The target is an antitoxin epsilon/PezA domain-containing protein from Selenomonadaceae.

Target sequence: MRTKGGDTMTLEYNVTIHLEVLREGFAELLSDIRRFKDFVGVAAMDQRHPLAIFEKQVIGLYHGILGSGYNTMADVQELKGQLIFARAYIREMETEYAGELQRTGA

Starting nanobody, numbered sequentially along the chain: QVQLVESGGGLVQAGGSLRLSCAASGSISSLSHVGWYRQAPGKERELVAAIFIRSGITYYADSVKGRFTISRDNAKNTVYLQMNSLKPEDTAVYYCAARRKPFSSQYWGQGTQVTVSS

Backbone model:
Amino acid sequence: MRTKGGDTMTLEYNVTIHLEVLREGFAELLSDIRRFKDFVGVAAMDQRHPLAIFEKQVIGLYHGILGSGYNTMADVQELKGQLIFARAYIREMETEYAGELQRTGA
Amino acid sequence: QVQLVESGGGLVQAGGSLRLSCAASGSISSLSHVGWYRQAPGKERELVAAIFIRSGITYYADSVKGRFTISRDNAKNTVYLQMNSLKPEDTAVYYCAARRKPFSSQYWGQGTQVTVSS
């Protein structure tokens, strides 16, 4: 069973539209992560830093979208949740870093 | 392993209210976020609301903004979903889910049925 009230092309079109929006969201998130890494001074070779690990995970999702790794509405729903969660995670890291600066007087 | 238990579902008339609870077996401070999902018969599961434990940041799907409120009580290790102005289209099984870190495995509750009659 492929669609409700429509044909296969309609279902594929809806998935495609959602994936385009998600692709833009993950691209913006990657830009935000990279700016924050630059701001805190994360060394390019420090692959164990939480921001570097986070970036790598987001890159994987972004490339999966570009590479047709996702193609169902179930995929769309999972990716929506992951994007929402990831956006909040970087804000939490930013808040924690600001608190560390206040404690150290820097 | 985190266990999540939902409660508070039931039958309610349109316009009514329900509060769902999601109790965690351990401290919720160890979780990154707790989310509420719903799945109506024949539909894909969708994220309805989420709360990020450290920050208190919340998210709501457009279909529920202004009617649903997610909150947490860290002392009780419980996350709540207050559902007001309920509509028949809110009828679904509601699940809570949580992750410890971004992109880690999600822990799922068993689900609780919400039925809104006209």

Every structure and change in binding described here is a prediction, not a measurement.

Is a nanobody with serine 55 to tyrosine and isoleucine 57 to alanine worth synthesizing for tighter binding? No, it is predicted to bind worse than the starting design, which remains the running best. In the binder's CDR2 loop, Ser55 hydrogen-bonds to the target's Glu92 and Ile57 rests against its Arg91. The variant cannot be placed reliably, and neither substitution can be blamed individually.

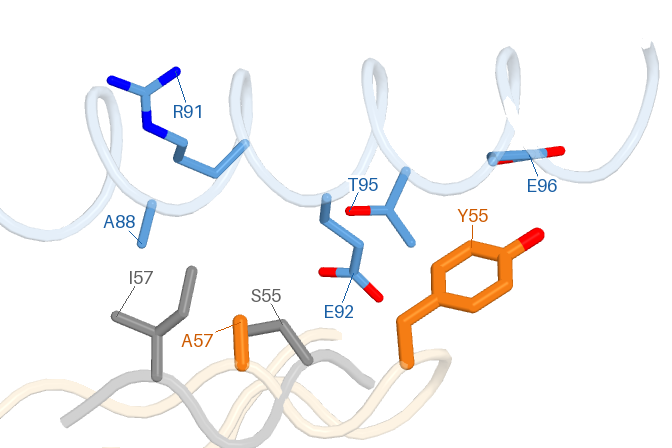
Serine 55 to tyrosine and isoleucine 57 to alanine near the target's Arg91 and Glu92, with old side chains gray, new ones orange and target residues blue. Here and below, any dashes link polar atoms that lie close in one sampled model; the text counts only contacts that most of the models share.

Which way does phenylalanine 103 to valine shift affinity? Downward; predicted affinity drops. Phe103, in CDR3, nestles among the target's Phe54, Gln57, Val58, Leu61, Gln82 and Ala86. The valine variant has no dependable pose, perhaps because a short, branched side chain cannot span this partly hydrophobic patch.

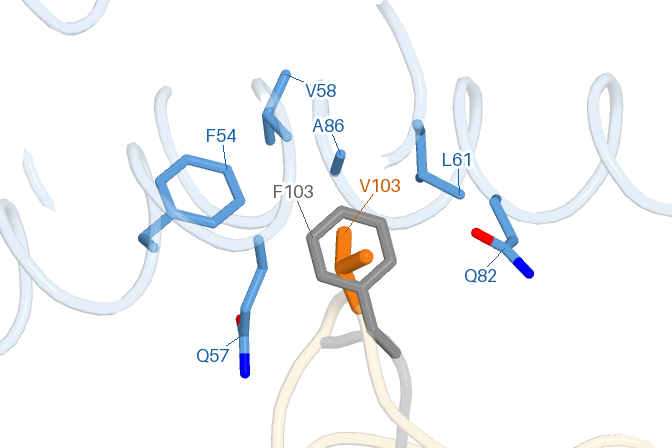
Phenylalanine 103 to valine, with the target's Phe54, Val58 and Leu61.

Could you tell me whether phenylalanine 103 to glycine improves affinity? No, predicted affinity drops. Glycine removes the side chain that meets the target's Phe54 and its neighbors, and the binder's placement becomes uncertain. The ring's contact surface is presumably missed.

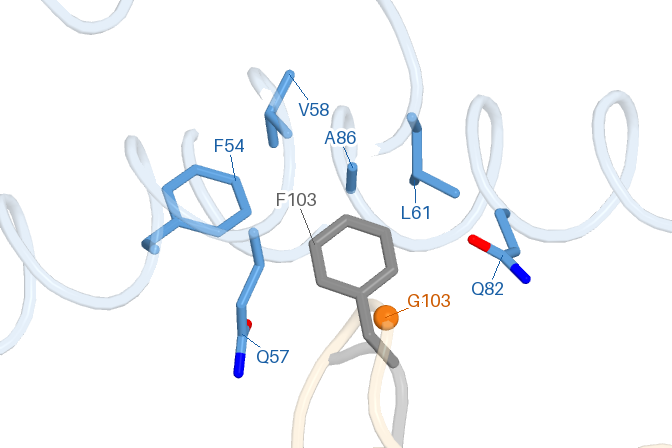
Phenylalanine 103 to glycine, with the target's Phe54, Gln57 and Gln82.

Is it worth making serine 55 to tyrosine together with arginine 100 to proline? No, it is expected to bind worse. The pair removes the serine hydroxyl beside the target's Glu92 and changes a CDR3 residue that has no consistent contact. Proline might distort that loop, but without a trustworthy pose the cause stays open.

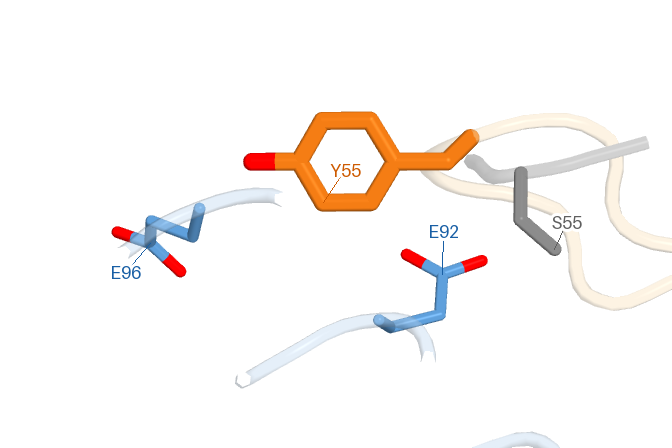
Serine 55 to tyrosine, with the target's Glu92 and Glu96.

In which direction do serine 32 to phenylalanine and isoleucine 57 to valine move affinity? Downward, by prediction. Ser32, in CDR1, only grazes the target's Tyr89 and Glu92, while Ile57 leans on its Arg91. A bulky ring at 32 could crowd the interface, though the pose is unresolved and the two effects cannot be separated.

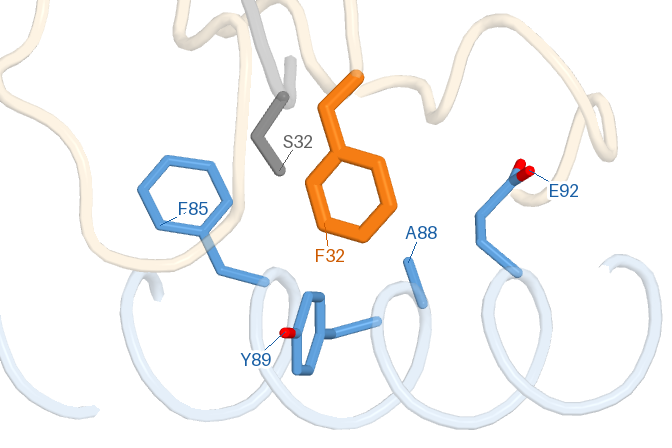
Serine 32 to phenylalanine, with the target's Phe85, Tyr89 and Glu92.

Do arginine 54 to isoleucine and phenylalanine 103 to leucine improve affinity? No, it is expected to drop. Isoleucine cannot form the salt bridge from CDR2's Arg54 to the target's Glu96, and leucine offers the target's Phe54 no aromatic ring. Either loss could matter, and no clear binding position emerges.

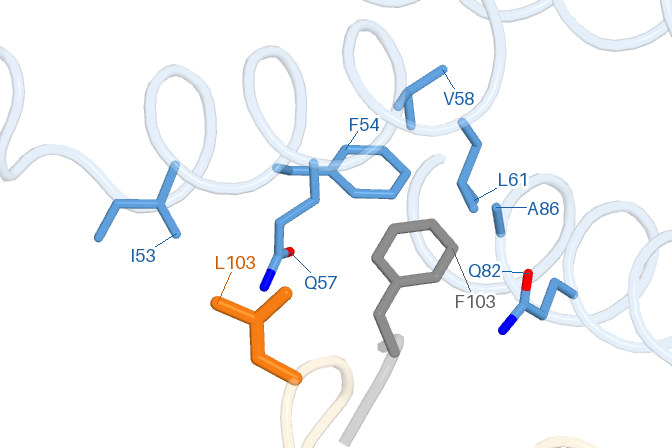
Phenylalanine 103 to leucine, laid onto the earlier design's pose, with the target's Phe54 and Leu61.

Is serine 55 to tyrosine worth synthesizing on its own? Probably not; predicted binding looks about unchanged, and the starting design remains the running best. Serine's hydrogen bonds to the target's Glu92 give way to an arrangement too uncertain to interpret. The result suggests that the accompanying substitutions contributed to the declines in rounds 1 and 4.

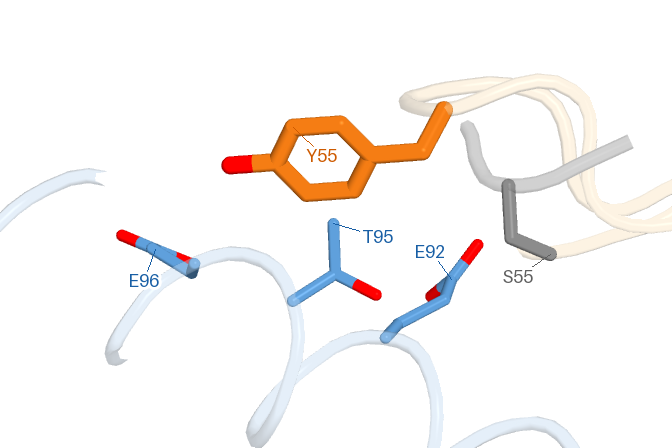
Serine 55 to tyrosine, with the target's Glu92, Thr95 and Glu96.

Which way do isoleucine 57 to alanine and tyrosine 59 to glycine shift affinity? Sharply upward; predicted affinity rises a great deal, and both substitutions enter the running best. Ala57 still meets the target's Arg91. Tyr59, also in CDR2, lay against the target's Ile84, whereas Gly59 only brushes Ile84, Ala88 and Arg91.

Elsewhere, the binder's Leu47 reaches the target's Gly81, and its Ser55 reaches Thr95. Its Phe103 leaves the target's Val58 and Leu61 and gains Tyr89, while its Arg99 loses a salt bridge to Glu78. Removing bulk may let the binder settle more comfortably against the target's helix, although this round alone cannot divide the credit.

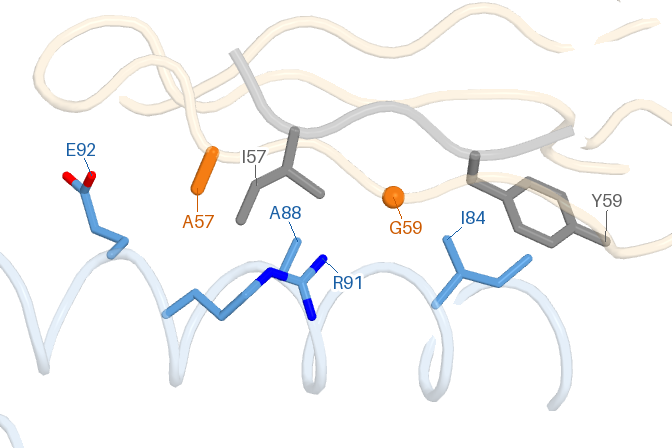
Isoleucine 57 to alanine and tyrosine 59 to glycine, with the target's Ile84, Ala88 and Arg91.

Would serine 55 to phenylalanine with phenylalanine 103 to glycine improve on this running best? No, predicted affinity falls steeply. Ser55 bonds to the target's Glu92 and touches its Thr95, while Phe103 now lies against the target's Phe54, Gln57, Phe85 and Tyr89. The variant has no reliable pose. Gly103 is the likelier cause, having already done harm alone.

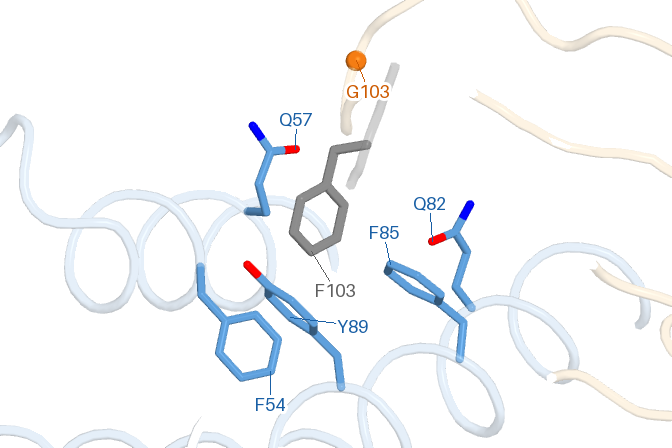
Phenylalanine 103 to glycine, laid onto the earlier design's pose, with the target's Phe54, Phe85 and Tyr89.

Is a variant with arginine 54 to glycine and glycine 59 to histidine worth making? No, it is predicted to bind far worse. It gives up the salt bridge to the target's Glu96 and puts a ring back at 59, near the target's Ile84. Renewed crowding is plausible, but the placement is uncertain and neither substitution is tested alone.

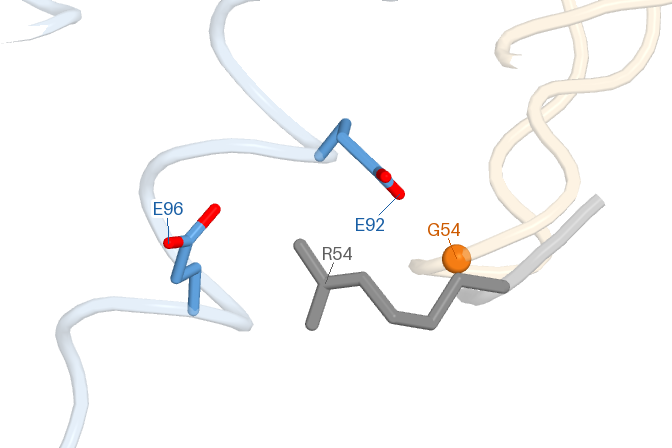
Arginine 54 to glycine, laid onto the earlier design's pose, with the target's Glu92 and Glu96.

Where does phenylalanine 52 to leucine take affinity? Far downward, by prediction. Phe52, in CDR2, covers the target's Phe85, Ala88, Tyr89 and Glu92. Leucine is hydrophobic too, yet yields no convincing pose, which suggests that the ring's size and flat shape matter.

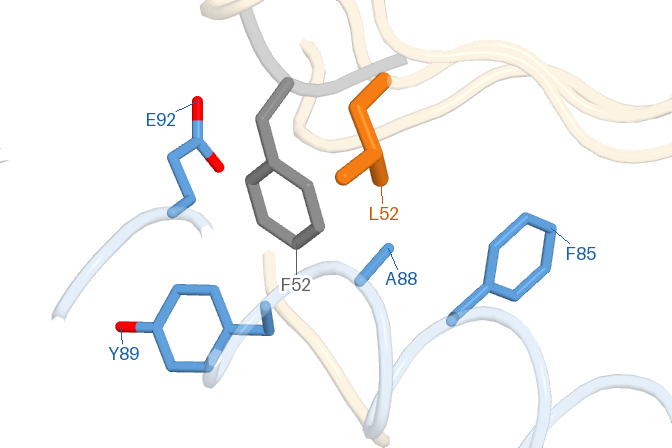
Phenylalanine 52 to leucine, with the target's Phe85, Ala88 and Tyr89.

Can histidine 33 to tyrosine and phenylalanine 103 to threonine improve affinity? No, a large drop is expected. His33, in CDR1, sits against the target's Phe85, which the binder's Phe103 also touches. The variant's position is unresolved. Small, polar threonine seems a poor replacement at 103, so little can be concluded about Tyr33.

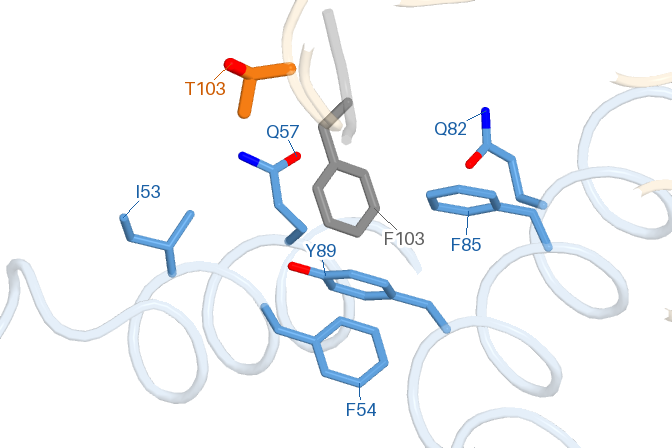
Phenylalanine 103 to threonine, laid onto the earlier design's pose, with the target's Phe54, Phe85 and Tyr89.

Should I synthesize phenylalanine 52 to isoleucine with phenylalanine 103 to valine? No, its computed binding is much weaker. Both binder rings that meet the target's Phe85 and Tyr89 become smaller, branched side chains, and no dependable pose remains. Hydrophobic character alone appears insufficient.

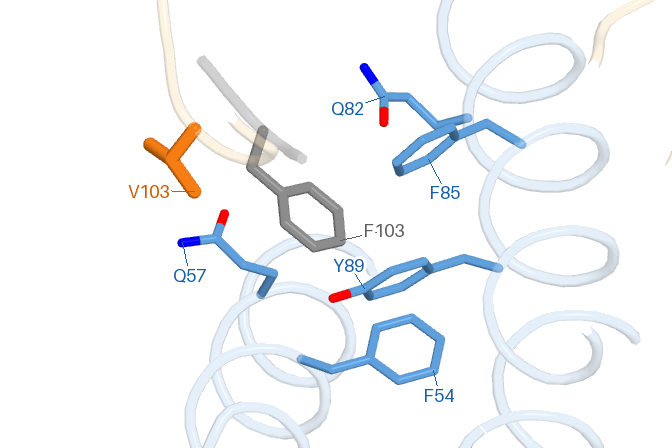
Phenylalanine 103 to valine, laid onto the earlier design's pose, with the target's Phe85 and Tyr89.

Which way does phenylalanine 52 to glutamate shift affinity? Downward; predicted affinity drops sharply, and the complex cannot be modelled with assurance. As with leucine, the ring is lost. Glutamate would also bring a negative charge to the target's largely nonpolar Phe85, Ala88 and Tyr89, close to its acidic Glu92.

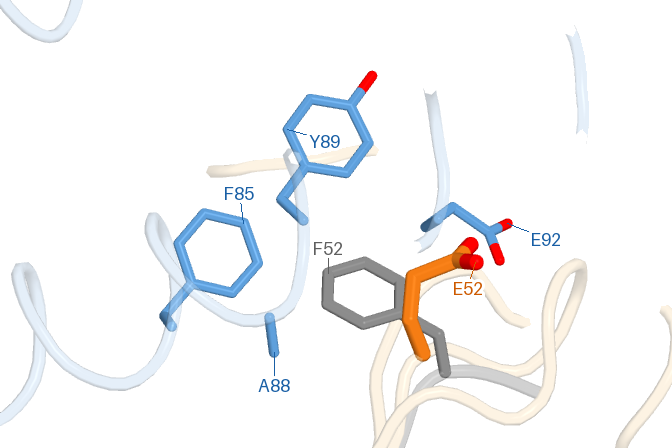
Phenylalanine 52 to glutamate, laid onto the earlier design's pose, with the target's Ala88, Tyr89 and Glu92.

Could you say whether threonine 58 to serine and phenylalanine 103 to methionine improve affinity? No, predicted affinity drops a long way. Thr58, in CDR2, makes a backbone hydrogen bond to the target's Arg91, which serine could in principle keep. That casts suspicion on flexible methionine replacing a rigid ring, though the doubtful pose cannot confirm it.

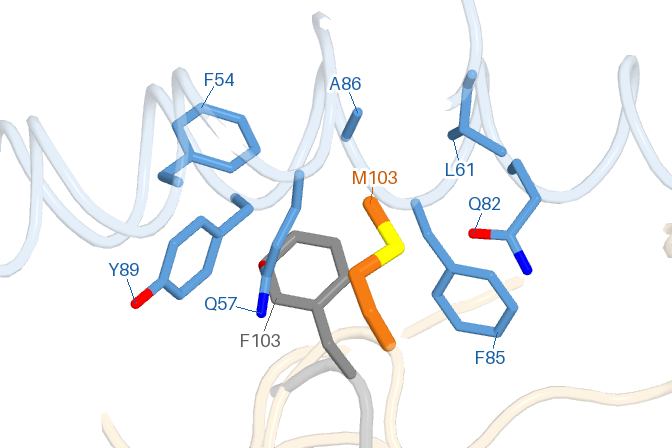
Phenylalanine 103 to methionine, with the target's Phe54, Phe85 and Tyr89.

Is arginine 99 to isoleucine worth making? No, it is expected to bind far worse. In the running best this CDR3 arginine only skims the target's Gln82 and Phe85, and the variant has no settled pose. These contacts do not explain so large a loss; an effect on loop shape is one possibility.

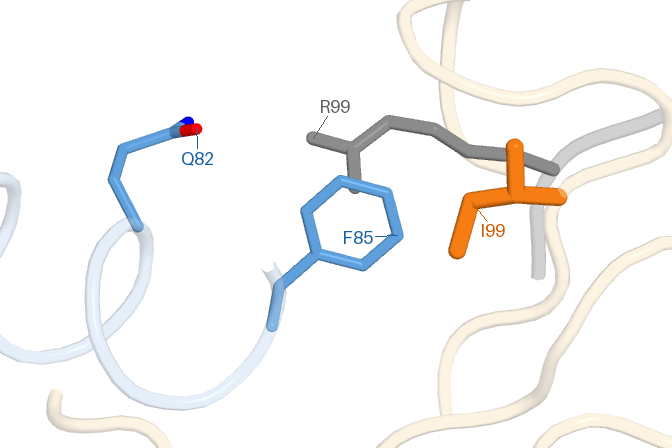
Arginine 99 to isoleucine, with the target's Gln82 and Phe85.

In which direction does phenylalanine 103 to aspartate move affinity? Steeply downward, by prediction. Asp103 keeps no lasting contact where the ring met the target's Phe54, Gln57, Phe85 and Tyr89. The binder's Pro102 also loses the target's Tyr89, its Ser55 loses the backbone bond to Glu92, and its Lys65 approaches the like-charged Arg87. A short, charged side chain seems unable to anchor CDR3 on this aromatic surface.

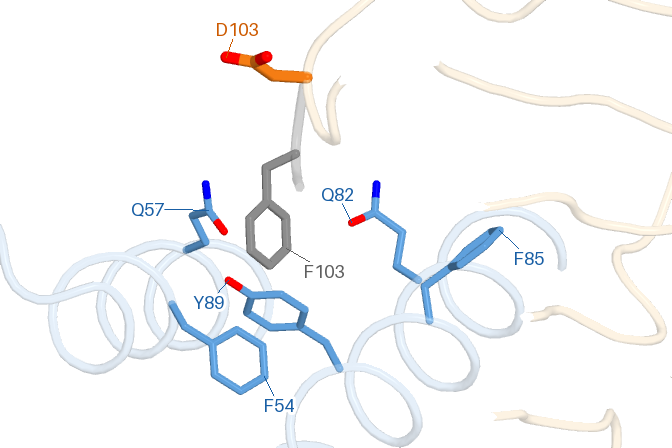
Phenylalanine 103 to aspartate, with the target's Phe54, Phe85 and Tyr89.

Does serine 55 to tyrosine improve affinity with Ala57 and Gly59 in place? Yes, predicted affinity improves, and Tyr55 joins the running best. It gives up one of serine's hydrogen bonds to the target's Glu92 but keeps the backbone one, and lies along Glu92, Thr95 and Glu96. The binder's Gly56 and Ala57 gain backbone hydrogen bonds to Glu92, and its Phe103 reaches the target's Ile53. These gains apparently outweigh losing the salt bridge from the binder's Arg54 to Glu96.

The same substitution made little difference in round 7, so context matters. This design also differs from the poorer round 1 variant only by Gly59, which points to that glycine as what lets the combination work.

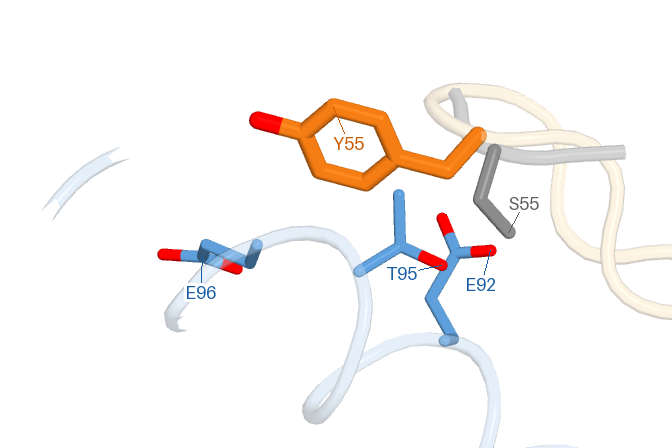
Serine 55 to tyrosine, with the target's Glu92, Thr95 and Glu96.

Is a variant with phenylalanine 52 to arginine and glycine 56 to arginine worth synthesizing? No, it is predicted to bind far worse. Phe52 rests on the target's Ala88, Tyr89 and Glu92, and Gly56 bonds to Glu92 through its backbone. Despite that nearby acid, two positive side chains produce no credible pose. Losing the ring or crowding the loop could each be responsible.

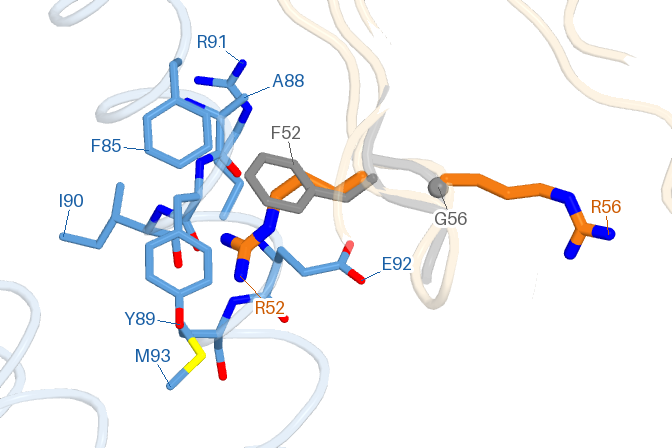
Phenylalanine 52 to arginine and glycine 56 to arginine, laid onto the earlier design's pose, with the target's Tyr89, Arg91 and Glu92.

The best design overall comes from round 18, with serine 55 to tyrosine, isoleucine 57 to alanine and tyrosine 59 to glycine. It is predicted to bind far better than the starting design, with a confidently modelled interface.

Final sequence: QVQLVESGGGLVQAGGSLRLSCAASGSISSLSHVGWYRQAPGKERELVAAIFIRYGATGYADSVKGRFTISRDNAKNTVYLQMNSLKPEDTAVYYCAARRKPFSSQYWGQGTQVTVSS

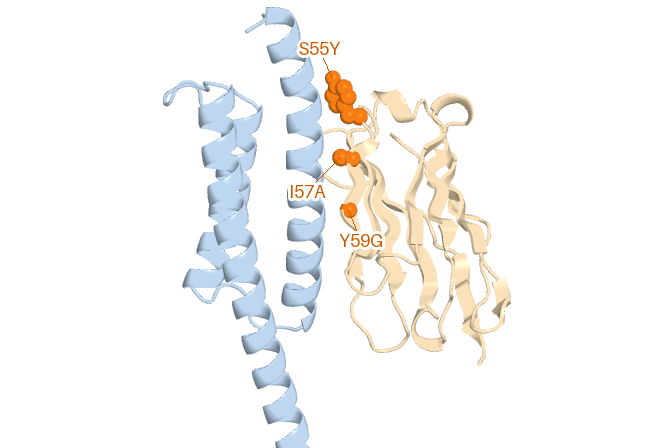
The whole final complex, with the target pale blue, the binder pale orange and side chains that differ from the start as orange spheres.

What does this target want from a binder? The predictions favor aromatic rings against its helices: the binder's Phe52 on the target's Ala88, Tyr89 and Glu92, and its Phe103 on Ile53, Phe54, Gln57 and Tyr89. They also favor small residues at binder positions 57 and 59, especially glycine at 59, and in that setting tyrosine at 55. Backbone hydrogen bonds then tie binder residues 55 to 58 to the target's Glu92 and Arg91. Around this core, the binder's His33 meets the target's Phe85, Pro102 meets Tyr89, and the framework residues Glu44 and Leu47 lie along the stretch from Met73 to Ile84.

The predictions argue against small, aliphatic or charged replacements for either phenylalanine, against restoring bulk at 59, and against replacing the binder's Arg99 with isoleucine, however slight its contacts look. Close fit and backbone hydrogen bonds appear to count for more than keeping the starting salt bridges.